# Side-chain requirements of a minibinder for a LysR family regulatory protein

The target is a LysR family regulatory protein from Pseudomonadota, possibly a single domain of it.

Target sequence: MRITPLPPLQCLIAFEAAVRHASFTRAAAELHLTQSAISRQIQQLEEFLGRSLFVREHRSLRLTIAGEQYAAGAPSPHAMRGSHA

Starting binder sequence: MEEEELERVRRILLIQIKLLLPMVERLGESFKELERKLYRLHRKVRNSPMTEETAEEVKRLIEEYIEEVIANQ

The two are predicted to dock like this:
């Protein structure tokens, strides 16, 4: 198997900010990007991983199980729905 | 660099290492030492004070480990 290149660092920066803010819009504001740019960078990271990182709901942005795994380097990952045991 | 910015760097570096771990794990026994190095680096980054010097060292190590994986495919 061949190691694929890691996603661009900007995608990781976007992910970290989105986790911290629980909002693509607020993460975009912090990073001086549009919301659509943040969304594309998250999509790019999800494509690399082959897994979704966020559950997109009408009223909230929440991490998937995969999202929680990768966010462990960010402030302690917490799902908006509490512990997902 | 501000303390807050260094903490953001720490989080990004931890994510980067976590992206590498499953890639190296799938390569099997030939890469077990690299896998151990990545676990050790993750613990160091998580548990050590983050400074500009530490961040640059970690970035260099991550690049070295990626090159090692590529060279041994």
């Amino acid at each position: 198997m061949r190691i694929t290149p890691l996603p661009p660092l900007q995608c990781l920066i976007a992910f970290e900010a989105a986790v911290r803010h629980a909002s693509f819009t607020r993460a975009a504001a912090e990073l001086h990007l549009t919301q659509s740019a943040i969304s594309r960078q998250i999509q790019q990271l999800e494509e690399f991983l082959g897994r979704s990182l966020f559950v997109r709901e009408h009223r909230s942005l929440r991490l998937t199980i995969a999202g929680e795994q990768y966010a462990a380097g960010a402030p302690s990952p917490h799902a908006m729905r509490g512990s997902h045991a | 660099m501000e303390e807050e910015e260094l903490e953001r760097v720490r989080r990004i570096l931890l994510i980067q290492i976590k992206l590498l771990l499953p890639m190296v794990e799938r390569l099997g026994e030939s890469f077990k030492e690299l896998e151990r190095k990545l676990y050790r680096l993750h613990r160091k980054v998580r548990n050590s004070p983050m400074t500009e010097e530490t961040a640059e060292e970690v970035k260099r190590l991550i690049e070295e480990y990626i090159e090692e994986v590529i060279a041994n495919q």

All structures and effects on binding described here are computational predictions, not laboratory measurements.

## The first helix and the binder's C-terminus

The first round tests L20E, and scoring suggests poorer binding to the target. Leucine 20, in the binder's first helix, rests against target L6, whereas the glutamate variant cannot be placed reliably. A charged group is probably a poor partner for this nonpolar surface. The starting design is retained.

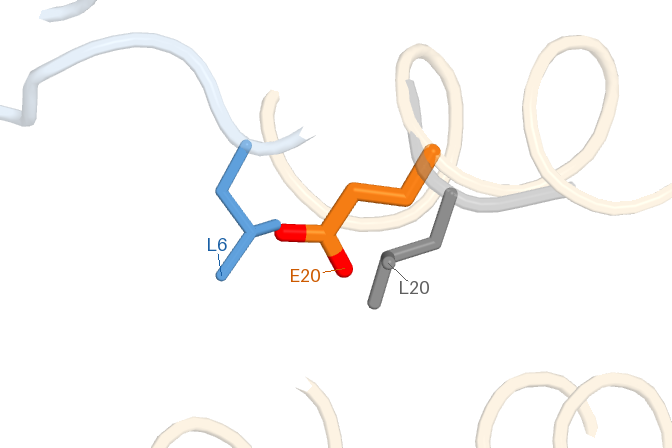
Binder mutation L20E beside target L6, with the old side chain in gray, the new one in orange and the target in blue. Only one of the repeated predictions is pictured each time, with dashes for its possible hydrogen bonds; the text counts only contacts that most of the models share.

With K18V, the binder is predicted to rank far above the starting design. The first-helix lysine touches target Y70 and hydrogen-bonds to the backbone of target Q69. Valine gives up that bond but nestles among target Y70, G73, A74 and P75, while binder H42 gains a hydrogen bond to the target G73 backbone. A compact nonpolar residue plausibly lets this target loop settle closer. K18V is carried forward.

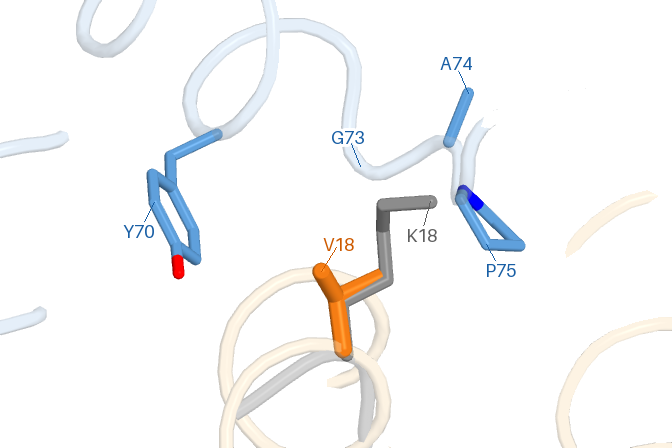
K18V with target Y70, G73, A74 and P75, the old binder superimposed on the new pose.

The modelled grip of the Q73F variant on the target loosens sharply. The binder's terminal glutamine hydrogen-bonds to the backbone of target I3. Phenylalanine lies against target P5 instead, a nonpolar contact that apparently cannot compensate for the lost bond. Glutamine stays.

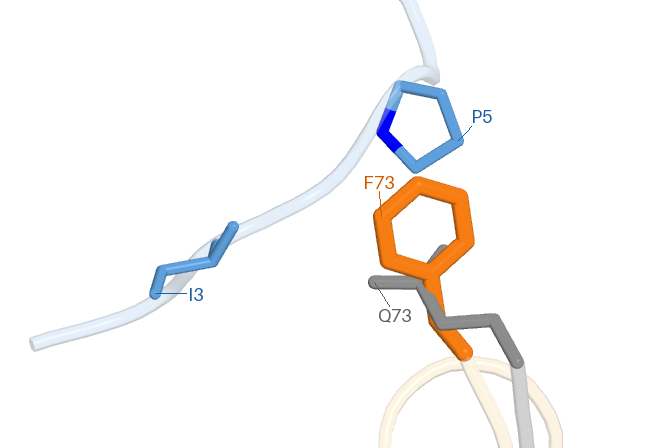
Q73F beside target I3 and P5.

With Q16L, the binder appears in the model to bind less tightly. Glutamine, in the first helix, reaches target L9 and L12, but leucine meets only L12. Binder Y65 gains contacts as binder I15 and M23 lose some, so added hydrophobicity seems to redistribute the packing without improving it. The mutation is dropped.

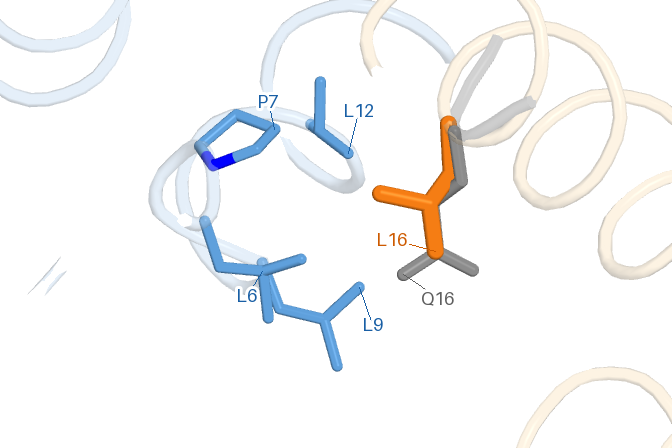
Q16L with target L6, P7, L9 and L12.

Scoring I12L+L20R suggests much poorer binding than for the best design so far, which still carries only K18V. Binder I12 ordinarily meets target I13 and E16, and binder L20 meets target L6, but the variant has no dependable pose. A penalty for charge at position 20 would agree with L20E, although the two mutations cannot be separated.

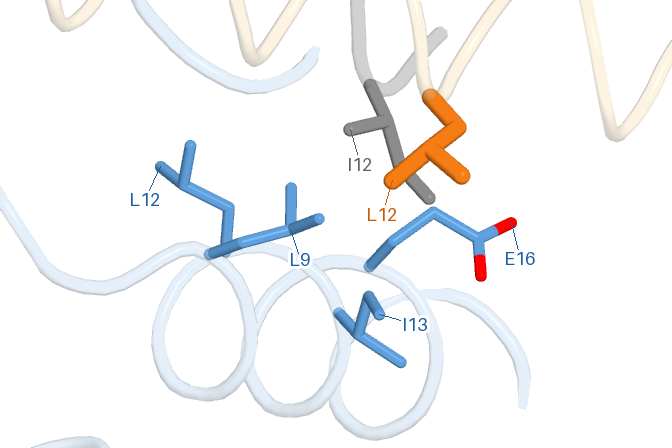
The I12L mutation with target L9, L12, I13 and E16.

With L20M, the binder is expected to rank alongside the best design so far. Methionine preserves the contact with target L6, though binder I15 loses touch with target L12. Position 20 thus seems to accept another flexible nonpolar side chain of similar size. Leucine is kept.

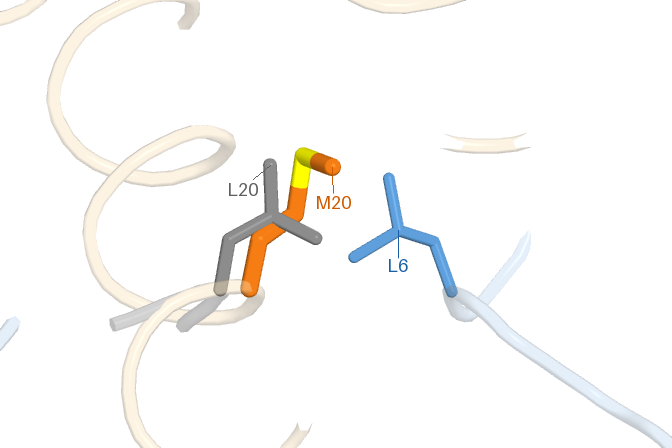
L20M beside target L6.

## The target's loops and the nonpolar surface between them

The predicted grip of the H42M variant loosens greatly. Histidine, in the binder's second helix, hydrogen-bonds to the target G73 backbone and leans on target P75. Methionine touches G73 but makes neither of those interactions, and binder L21 also parts from P75. The loop's exposed backbone probably needs a polar partner, and histidine remains.

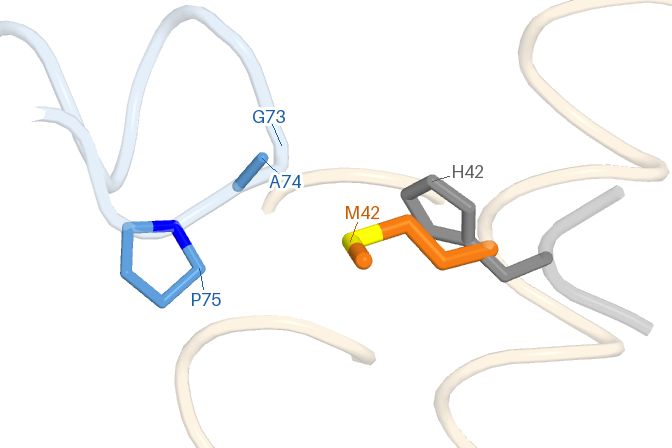
H42M with target G73, A74 and P75.

With I66A+I70K, the binder is predicted to bind far more tightly, and both third-helix mutations are carried forward. Alanine 66 keeps isoleucine's contact with target L6. At position 70, an isoleucine that only grazes target I3 becomes a lysine lying along target R2 and P5, despite the arginine's like charge. Binder Q16 and L19 now reach target L6 too, perhaps because alanine leaves more room, but this round isolates neither mutation.

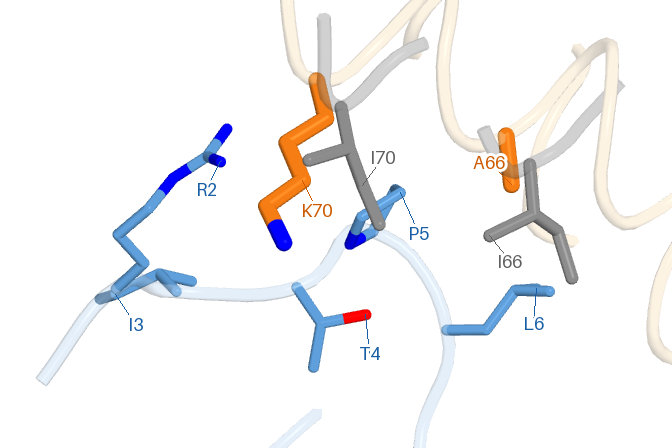
I66A+I70K with target R2, I3, T4, P5 and L6.

Scoring L19A suggests essentially unchanged binding. This first-helix leucine spans target L6, P7, L49 and Y70, of which alanine retains only P7. New contacts may offset the loss, since binder M23, I62 and V69 reach target F48, L6 and P5, respectively. Alanine is not adopted.

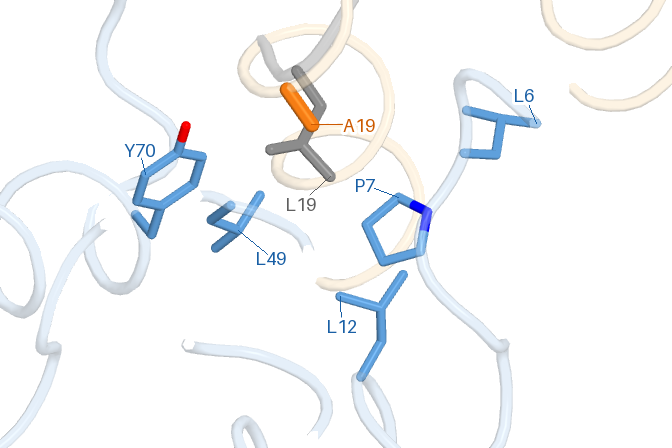
L19A with target L6, P7, L12, L49 and Y70.

With L19I, the binder's predicted rank rises above that of the best design so far, and the mutation is kept. Isoleucine touches the same target residues as leucine, while binder M23 gains target F48 and binder V69 gains target P5. Those additions also accompany L19A, so the advantage may lie in acquiring them while still filling the nonpolar site.

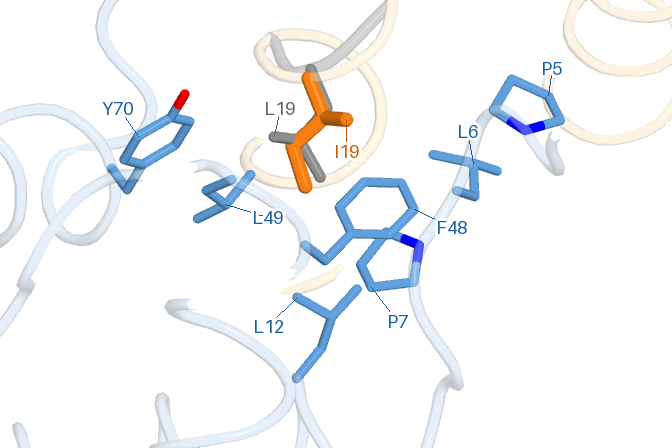
L19I among target P5, L6, P7, L12, F48, L49 and Y70.

The computed grip of the L20Y+K70L variant loosens. Tyrosine keeps leucine's contacts with target P5 and L6, while position 70 exchanges target R2 for I3 and T4 and retains P5. Along the first helix, binder I12, I15 and Q16 lose contacts as others form. The bulky ring may displace that helix, but either mutation could be responsible, and neither is retained.

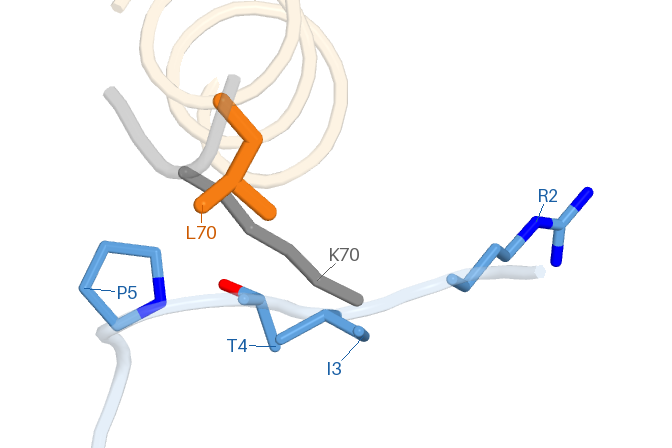
The K70L mutation with target R2, I3, T4 and P5.

## The target helix bearing E16 and the interface rim

With I12M+L21M, the modelled binder appears to bind much less tightly. In the first helix, methionine 12 meets target L12, I13 and E16 just as isoleucine does, and methionine 21 firms up a marginal contact with target P75. Binder Y39 meanwhile loses P75, which hints at competition for the proline, although the contacts do not clearly explain so large a decline. Both mutations are discarded.

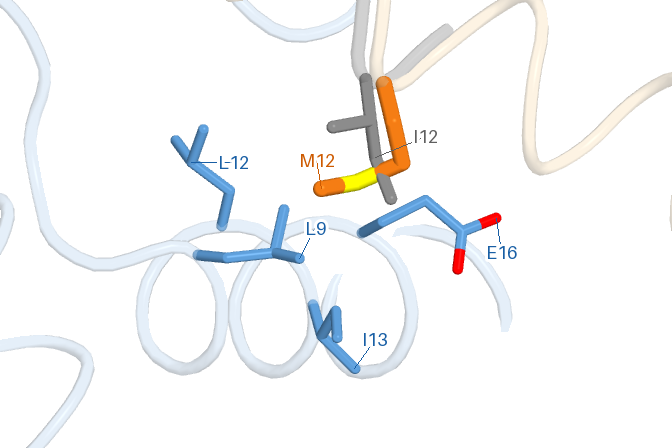
The I12M mutation with target L9, L12, I13 and E16.

Scoring R8W+E25D suggests far poorer binding, and no reliable pose emerges. Before mutation, binder R8 lies against target E16 and R20, while binder E25, further along the first helix, only brushes target H78. Placing a large aromatic ring among charged residues is the likelier cause, but it is not tested alone. The pair is set aside.

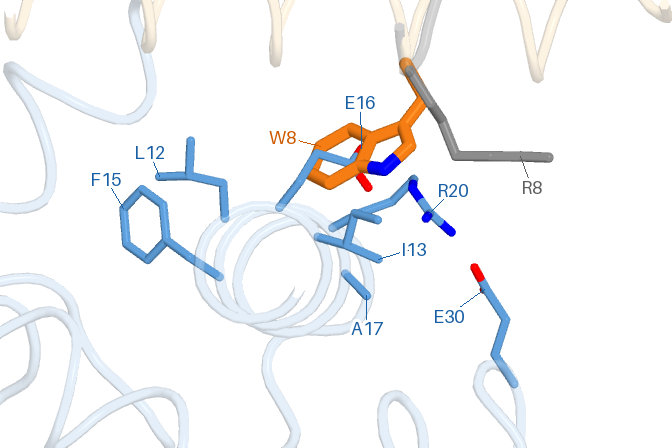
R8W near target E16, R20, E30 and their neighbors, the variant superimposed on the earlier design's pose.

With K32H, the binder is predicted to rank level with the best design so far. Neither residue at this second-helix position makes a lasting contact with the target, which probably explains the indifference. Lysine stays.

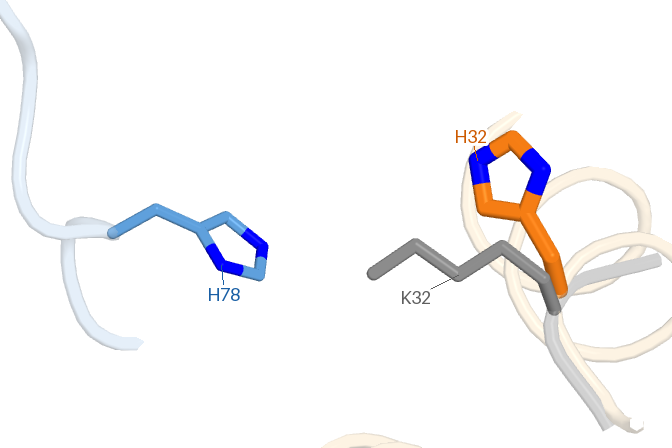
K32H shown with target H78.

The grip of the I12M+M23D variant is expected to loosen. Position 12 again keeps its partners, but binder M23, a first-helix residue touching target P5 and F48, becomes an aspartate that scarcely reaches P5. Binder R11, I15 and K70 also lose packing. A short charged side chain plausibly suits this nonpolar patch poorly, though I12M may contribute. Neither is kept.

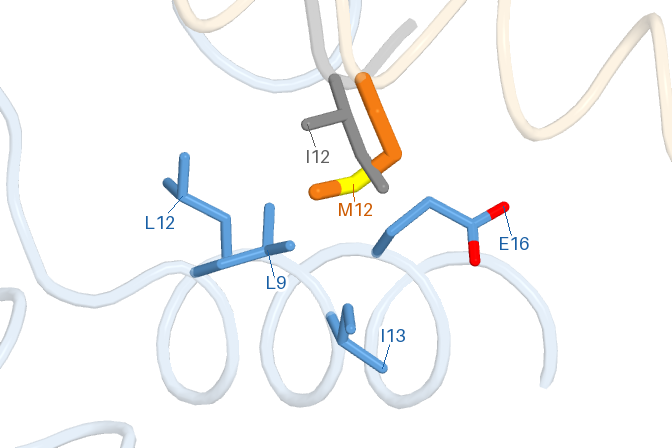
The I12M mutation of this pair with target L9, L12, I13 and E16.

With R8D+Y39Q, the binder is computed to bind far less tightly, and its pose shifts. Aspartate 8 loses arginine's packing against target E16 and R20 and brings a negative charge close to E16. In the second helix, glutamine 39 fails to keep tyrosine's contact with target P75. Repulsion and the loss of a ring against proline could both matter, and the pair is rejected.

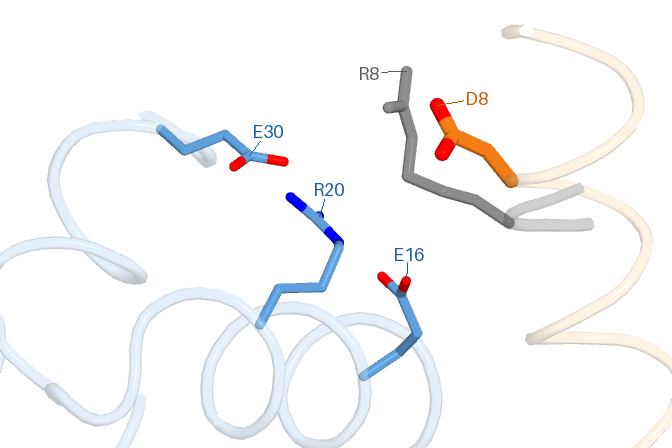
The R8D mutation with target E16, R20 and E30.

## The target's N-terminal segment and adjoining helix

Scoring K70Q suggests about the same binding. Glutamine keeps lysine's contact with target P5 but not with target R2, implying that neither the R2 contact nor the positive charge is essential. The best design so far is unchanged.

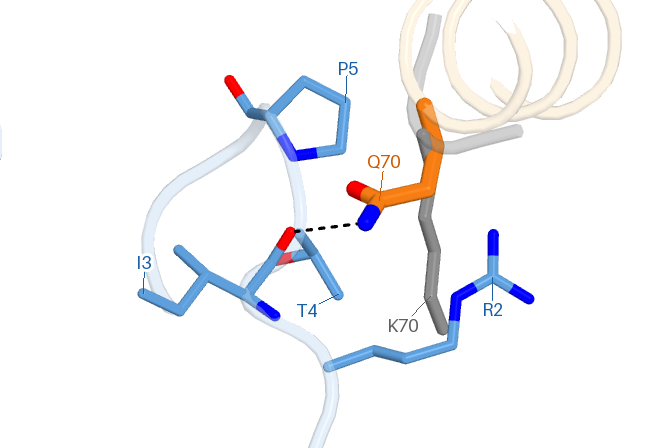
K70Q with target R2, I3, T4 and P5.

With K70S, the binder again has a predicted rank alongside the best design so far, and lysine remains. Serine loses target R2 and only skims target P5. This tolerance suggests that the gain from I66A+I70K owes more to alanine 66, or to removing isoleucine 70, than to lysine itself.

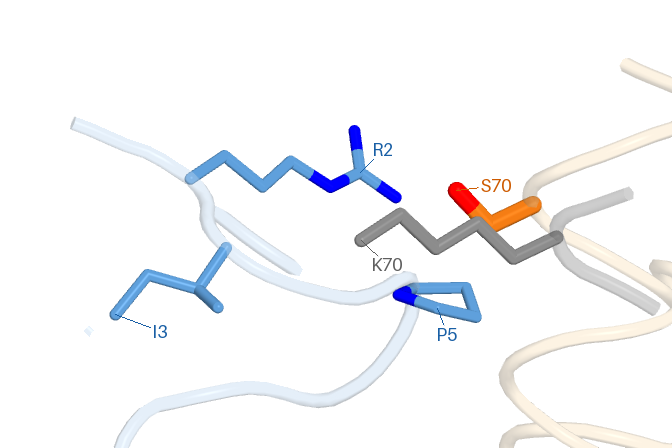
K70S with target R2, I3 and P5.

The modelled grip of the R11K+I19L variant loosens. In the first helix, lysine 11 still touches target E16 but lacks arginine's salt bridge to it. Leucine 19 adds target L12 to isoleucine's partners, while binder L20 loses target P5. The L19I round already favors isoleucine, so the reversal probably contributes, and the missing salt bridge may add to the cost. Neither mutation is adopted.

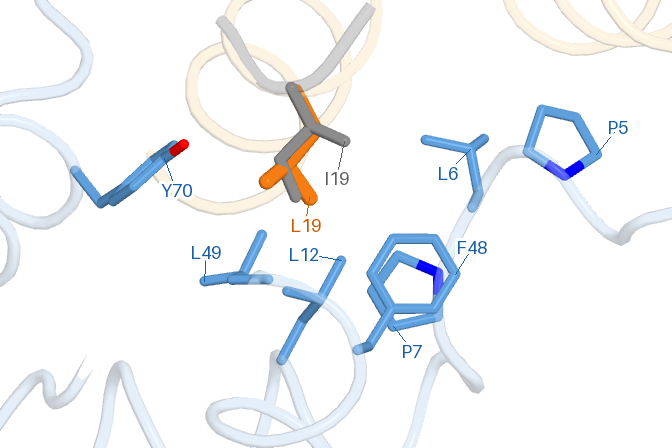
The I19L mutation among target P5, L6, P7, L12, F48, L49 and Y70.

## The interface as a whole

The best design overall carries K18V+L19I+I66A+I70K. It is predicted to bind far better than the starting design, and its interface is modelled with confidence.

Final binder sequence: MEEEELERVRRILLIQIVILLPMVERLGESFKELERKLYRLHRKVRNSPMTEETAEEVKRLIEEYAEEVKANQ

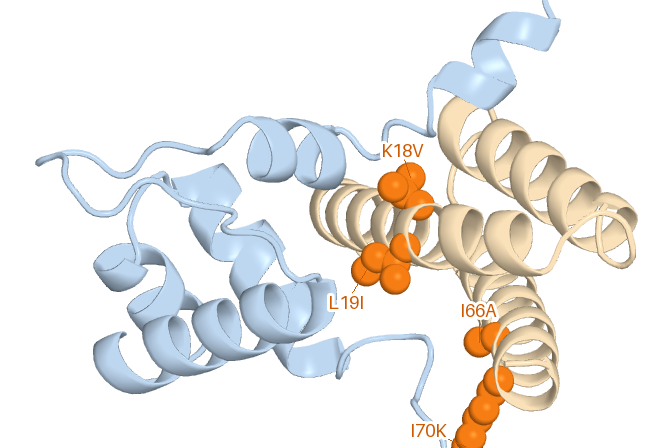
The final complex, with the target in pale blue, the binder in pale orange and side chains that differ from the start as orange spheres.

The predictions favor a largely nonpolar face on the binder's first helix, with compact valine at 18 against target Y70 and the G73 to P75 loop, and isoleucine at 19 against target L6, P7, L49 and Y70. Leucine or methionine suits position 20. Binder I12, I15 and M23 extend this face, although glutamine is preferred to leucine at 16.

Around that face, the models favor binder H42 bonding to the target loop's backbone, accompanied by binder R46, with binder Y39 against target P75. Binder R8 and R11 lie against target E16, the latter forming a salt bridge. On the third helix, the favored combination has a small alanine at 66 and a polar residue at 70, where lysine, glutamine and serine serve about equally.

The predictions argue against charge at binder position 20, lysine at 18, and nonpolar replacements for binder H42 or Q73. Less certainly, because the evidence comes from paired mutations, they discourage aspartate at 8 or 23, bulky aromatics at 8 or 20, and replacing binder I12 or Y39.